Target, a transposase family protein from Bacillales: MFLLRFFSSHVHDWRTRKVRDLSVLGKPLFLFVRVYRYRCHNCNEVFSQTFESISPNKHQTNRYREYLYEMCIGSTIQEVSRKEKIPYTTVERIFYSVAKEKEKEHLETLESVLENNESH

Starting design, a 71-residue minibinder: QLFDENGNFGGVPVDEEELDNPDTYHIVLPSPADAPEKFRYNPRFRDLPIDVTGLTLDQVLDRLDEVRAAQ

A model of the two together, with the target as the first chain:
């Protein structure tokens, strides 16, 4: 739940986001998700509903972004762009964005392993 | 408020070519504020044969994985 348990908030506005997910039954799939923004009555700040499966301001589910990354590893950005019918620069941006996220996760894992070994 | 008087889907511009494409699936996740009867229908939108009533986004994504695995 994205709402604070002890504070009342009300809907400020909403918009519909069109988000691409993994293909199903051999066809591209799009999700139309209503994303609310809320106003907290205590601090008067506006905040957006969040989802684990969709990052803010992205036009694809996180799992589709991972899928595009994996396809690029097995092929090329140009070939993925052609097959998925997504502009080259969009695929390129997604690929390097996901690659950066994976590098960060790897470094955090190494730090955790090193800390555990030092503690033992 | 699936379509407004300008043909926009829930306030999102929808490419007319996309509406005519029979090779694409669309799933519209229900909103508590939307009237279900207004959802009924643009015959050019093709829902998957899965029931999304009462599901969260994550549950819809899991159901889609089940459909993929059954192939």
């Amino acid at each position: 739940m994205f709402l604070l348990r002890f504070f009342s908030s009300h809907v400020h506005d909403w918009r519909t986001r069109k988000v691409r997910d993994l293909s199903v039954l051999g066809k591209p799939l799009f999700l139309f998700v209503r994303v609310y923004r809320y106003r907290c009555h205590n601090c008067n700040e506006v905040f957006s509903q969040t989802f684990e499966s969709i990052s803010p301001n992205k036009h694809q589910t996180n799992r589709y972004r991972e899928y595009l990354y994996e396809m690029c590893i097995g092929s090329t950005i140009q070939e993925v762009s052609r097959k998925e019918k997504i502009p080259y620069t969009t695929v390129e941006r997604i690929f390097y964005s996901v690659a950066k996220e994976k590098e960060k996760e790897h470094l955090e894992t190494l730090e955790s392993v090193l800390e555990n070994n030092e503690s033992h | 408020q699936l379509f407004d008087e300008n043909g926009n889907f829930g306030g999102v511009p929808v490419d007319e070519e996309e509406l005519d494409n029979p090779d694409t699936y669309h799933i519209v996740l229900p909103s508590p504020a939307d009237a279900p009867e207004k959802f009924r229908y643009n015959p050019r939108f093709r829902d998957l044969p899965i029931d999304v009533t009462g599901l969260t986004l994550d549950q819809v994504l899991d159901r889609l994985d089940e459909v993929r695995a059954a192939q």

The site centred on a target strand, where P28, F30 and F32 formed backbone hydrogen bonds with binder strand residues Y25, I27 and L29. The binder's second helix lay against the target's D21–L25 loop, L29, F51–I54 and R63.

All structures and outcomes described here were computed, and none was measured. Each mutant was built on and compared with the reference, the best design so far, and mutations were carried forward only where stated. Residues belong to the binder unless assigned to the target.

## Mutant 1

L61→R + R68→V was predicted to be strongly deleterious. In the reference, L61 rested against target R63, while R68 formed a salt bridge with target D21 and hydrogen bonds to the backbone of target L22 and S23. The mutant could not be placed reliably. Repulsion from target R63 and loss of the R68 bonds were both plausible causes.

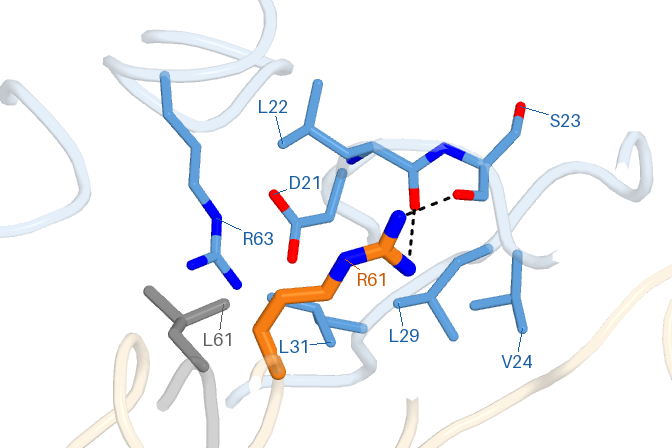
L61→R with target D21, L22, L31 and R63, showing the old side chain in gray, the new in orange and target residues in blue. The close-ups each come from a single predicted structure, whose polar contacts are dashed; a bond that most other predictions lack is treated as absent in the text.

## Mutant 2

With A33→E + D65→E, predicted binding was essentially unchanged. E33 only grazed target Y36. The salt bridge from position 65 to target R63 disappeared, as did the polar bonds of R68, suggesting that these were not individually decisive.

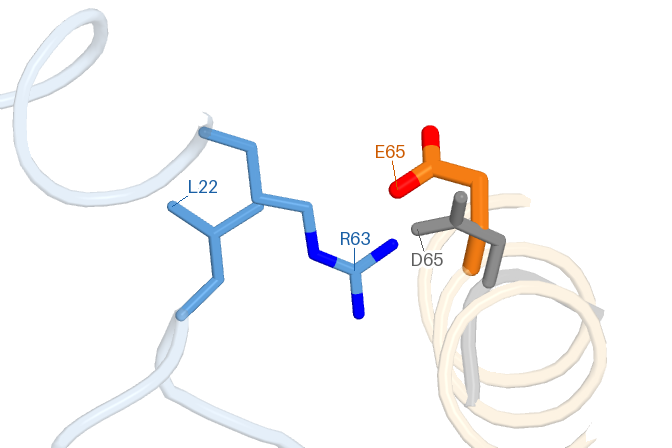
D65→E beside target L22 and R63.

## Mutant 3

T24→Q increased predicted affinity, and this mutant became the reference. Both side chains lay against target P28 and F30. Elsewhere, L19 replaced F9 against target F32, and S31 lost contact with target R34. These changes did not clearly explain the gain.

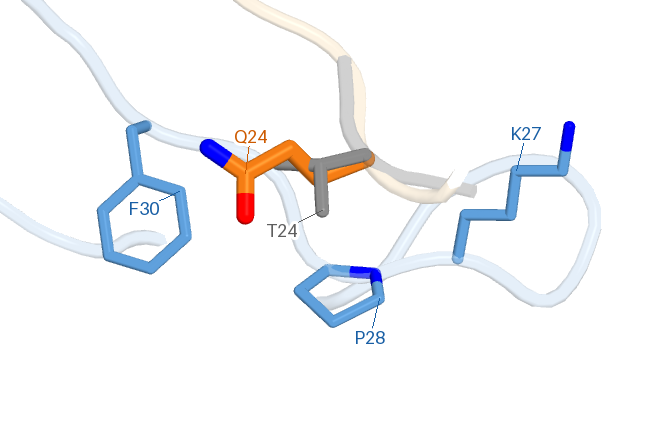
T24→Q with target K27, P28 and F30.

## Mutant 4

Alone, A33→E was predicted to be neutral. Neither residue engaged the target consistently, so the added charge probably had little to act on.

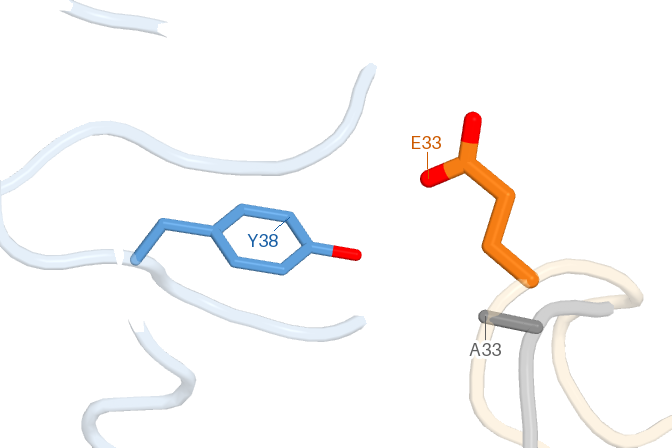
A33→E near target Y38.

## Mutant 5

Predicted affinity decreased sharply with Q1→L + V12→T + R68→F. Position 1 lost a marginal contact with target W14, and position 12 loosened against target T16. F68 retained packing at the target loop, on L22 and V24, but lacked arginine's charge and hydrogen-bond donors. Because mutant 2 had tolerated losing the same bonds, their loss was at most a partial explanation.

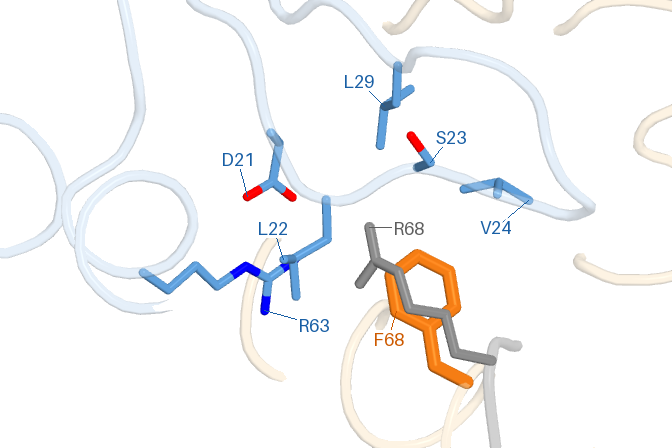
R68→F with target D21, L22, S23 and V24.

## Mutant 6

D23→Y + Y25→L reduced predicted binding. Position 23 stayed peripheral. L25 preserved the strand pairing, but lost contact with target L25 while gaining target L29. Leucine may have covered this hydrophobic patch less well than the broad tyrosine ring, although it was not tested alone.

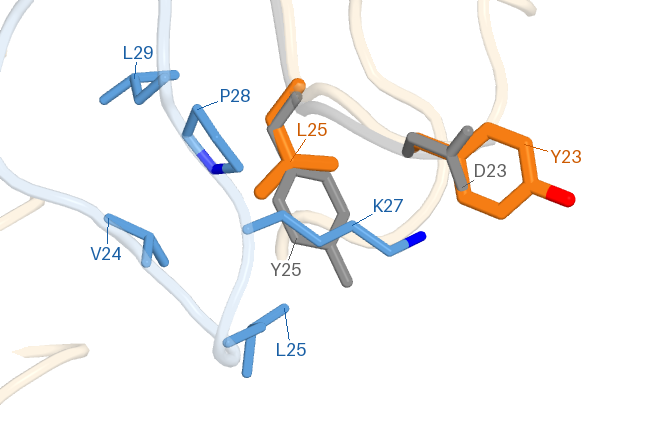
Y25→L and D23→Y with target V24, L25, K27, P28 and L29.

## Mutant 7

The combination N8→R + Q24→R + F45→N was predicted to be neutral. Positions 8 and 45 made no persistent target contact. R24 lay against target P28 and F30 as glutamine had, suggesting that another long polar side chain could serve there.

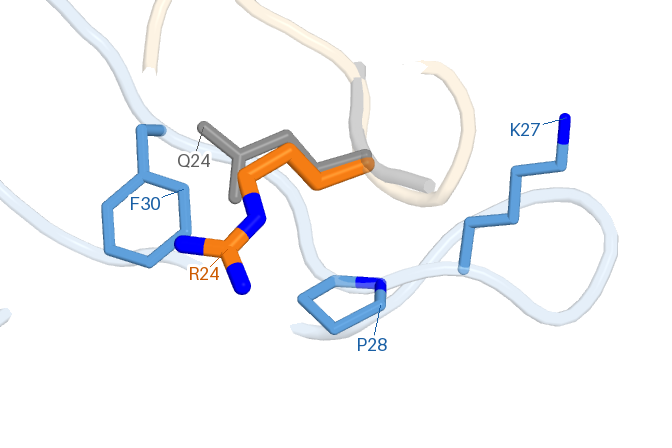
Q24→R beside target K27, P28 and F30.

## Mutant 8

For G10→E + Q24→D + L61→P, predicted binding was greatly reduced. The reference had a backbone hydrogen bond from G10 to target T16, Q24 against target P28 and F30, and L61 against target R63. No dependable model of the mutant complex emerged. Proline may have distorted the second helix, but the other mutations could also have contributed.

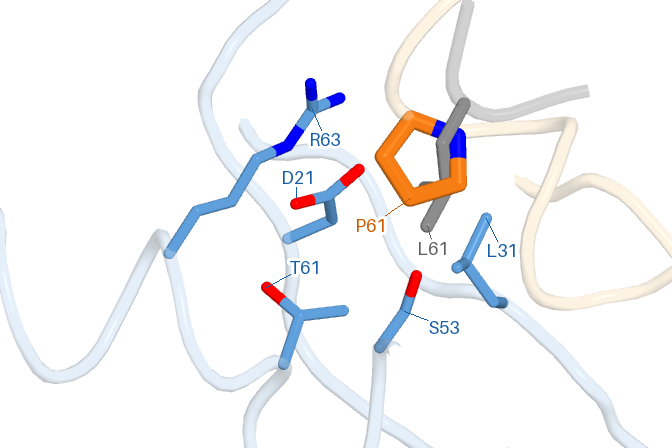
L61→P with target D21, L31, S53, T61 and R63.

## Mutant 9

Q24→T + S31→A left predicted affinity about the same. T24 still met target P28 and F30, whereas A31, lacking a hydroxyl, lost the hydrogen bond to target Y36. New contacts, F39 with target W14 and Y41 with target R34, may have offset this loss and the reversal of mutant 3.

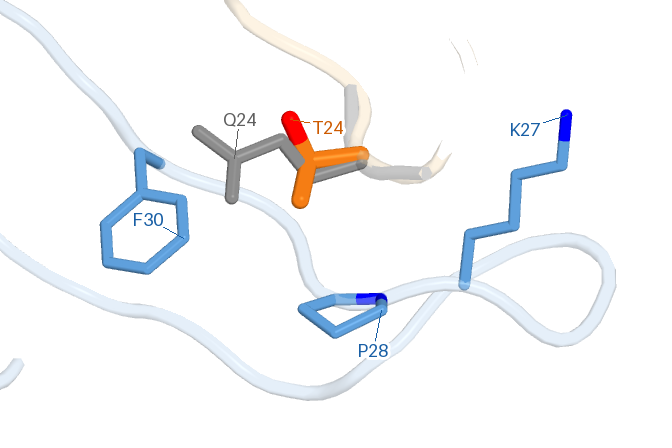
Q24→T with target K27, P28 and F30.

## Mutant 10

E18→F was predicted to be neutral. A salt bridge to target K18 gave way to packing against target K18 and F32, and L19 lost its contact with the latter. The exchange appeared roughly even.

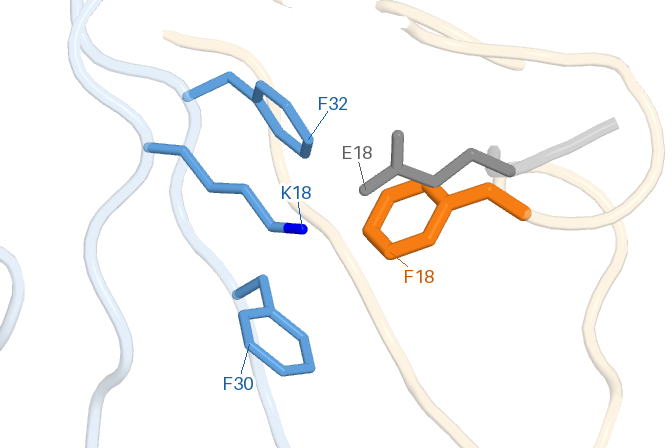
E18→F near target K18, F30 and F32.

## Mutant 11

G11→I + L61→H + R68→K caused a large decrease in predicted affinity. G11 had made no stable contact, whereas L61 and R68 had engaged target R63 and D21–S23, respectively. The mutant's placement was too uncertain to interpret. Histidine's polarity or lysine's more limited hydrogen bonding might have loosened the helix from the target.

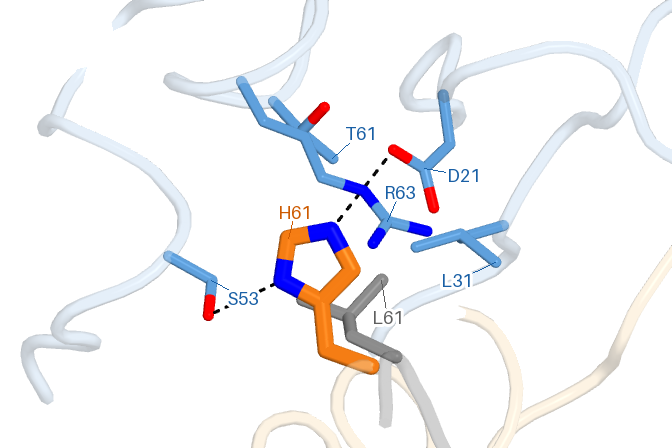
L61→H with target D21, L31, S53, T61 and R63.

## Mutant 12

The pair G10→I + I27→W was predicted to be highly deleterious. Position 10 lost its backbone hydrogen bond to target T16. W27 kept the strand pairing and contact with target L31, but no longer met target L29. The bulky indole may have fitted poorly, or isoleucine may have restricted a loop that relied on glycine's flexibility.

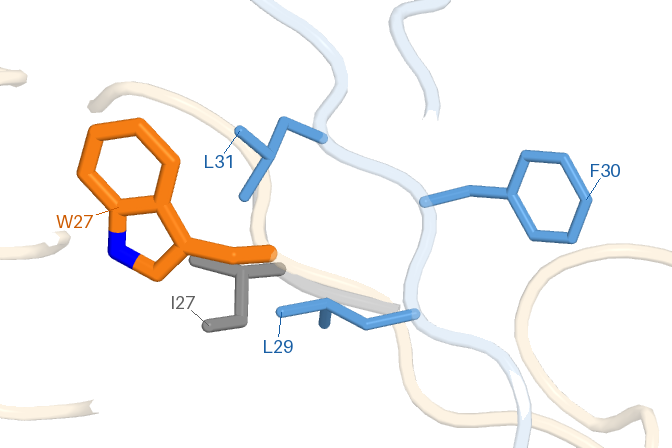
I27→W against target L29, F30 and L31.

## Mutant 13

F9→Y + P30→W + P32→S improved predicted binding and provided the new reference. W30 packed against target R34, which proline had not engaged, and aromatic rings commonly stack well with arginine. S31 and A33 gained backbone hydrogen bonds to target Y36, and A33 reached target V11, although V28 left target F32. Y9 had no stable contact and S32 only a marginal one. Replacing the prolines may have let the loop settle onto the target, but no mutation was isolated.

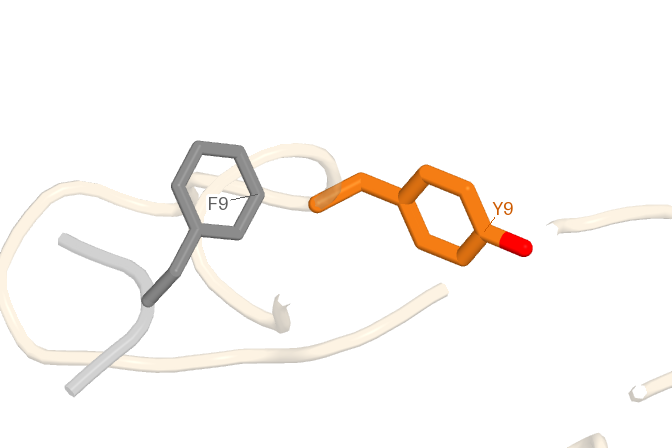
F9→Y, with the old binder superimposed on the new pose and no target residue near enough to draw.

## Mutant 14

In this background, E18→F decreased predicted affinity. F18 touched target K18 and F30, and the binder shifted, with D15 taking over the salt bridge and Q24 leaving target P28. Unlike in the reference for mutant 10, E18 already packed against target K18 and F32, so phenylalanine perhaps had less to add.

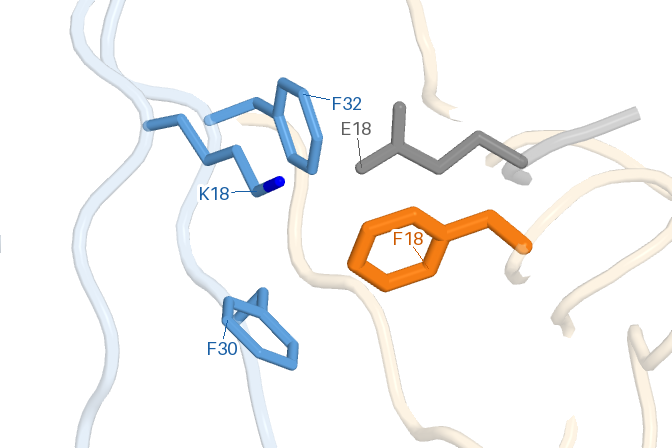
E18→F with target K18, F30 and F32.

## Mutant 15

Predicted binding was reduced by Y9→F + E18→F + H26→V. Both phenylalanines contacted target F32, but position 18 lost its salt bridge and the binder shifted. H26 had rested on target F32, whereas V26 formed the backbone bonds to target P28 and F30 previously made by Y25. This suggested an unfavorable slip in strand register.

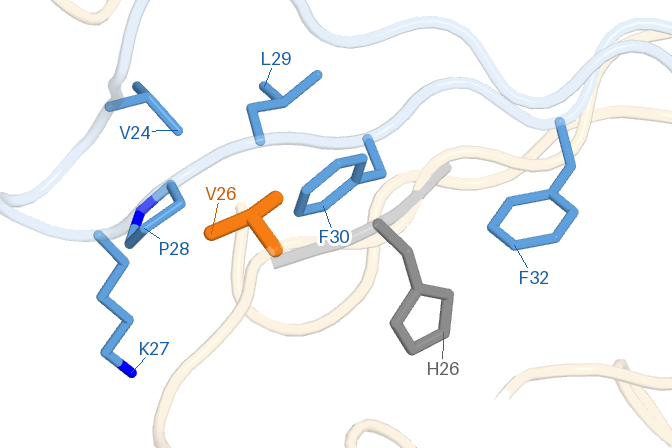
H26→V with target V24, K27, P28, L29, F30 and F32.

## Mutant 16

Y9→F + F45→N was predicted to be beneficial, and both mutations were kept. Y9 had lacked a stable contact, F9 merely brushed target R34, and position 45 remained off the interface. The contacts did not account for the improvement.

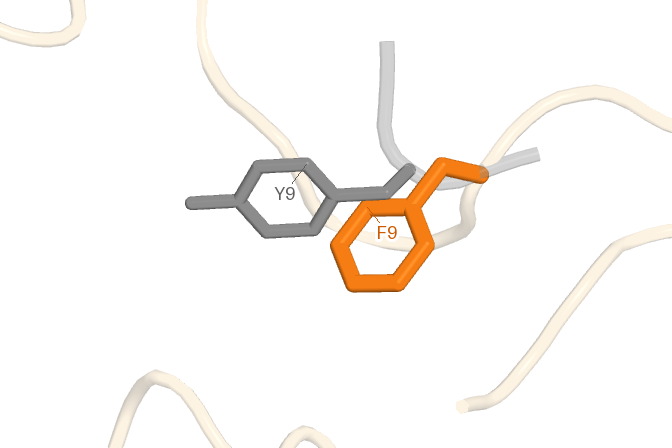
Y9→F, with no target residue close enough to be shown.

## Final design and target preferences

The best design was mutant 16: QLFDENGNFGGVPVDEEELDNPDQYHIVLWSSADAPEKFRYNPRNRDLPIDVTGLTLDQVLDRLDEVRAAQ

It differed from the start by T24→Q + P30→W + P32→S + F45→N. Its predicted binding was greatly improved, and its interface was modelled with confidence.

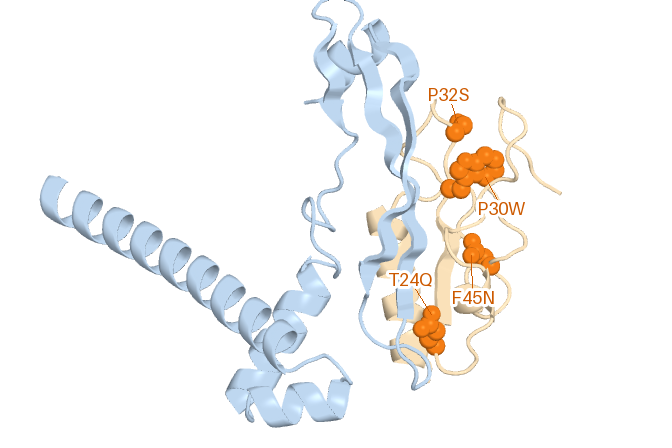
The final complex, with the target in pale blue, the binder in pale orange and side chains that differ from the start as orange spheres.

Overall, the predictions favored a binder strand paired with the target from P28 to R34, with aromatic Y25 against target V24 and L25, and aliphatic I27 and L29 over target L29, L31 and V33. Before the strand, they favored glutamate at 18 for target K18 and a long polar residue at 24. After it, they favored a loop with tryptophan at 30 against target R34, serine at 32, and backbone hydrogen bonds to target Y36 and Y38.

On the second helix, L57, L61, L64 and V67 supplied hydrophobic packing, and R68 met target D21–S23. The predictions supported retaining L61 and R68, since every mutant replacing either fared far worse, though always alongside other mutations. Also best avoided were phenylalanine at 18, which was neutral at best, and, on evidence from combined mutations only, leucine at 25, valine at 26, tryptophan at 27 and replacement of G10.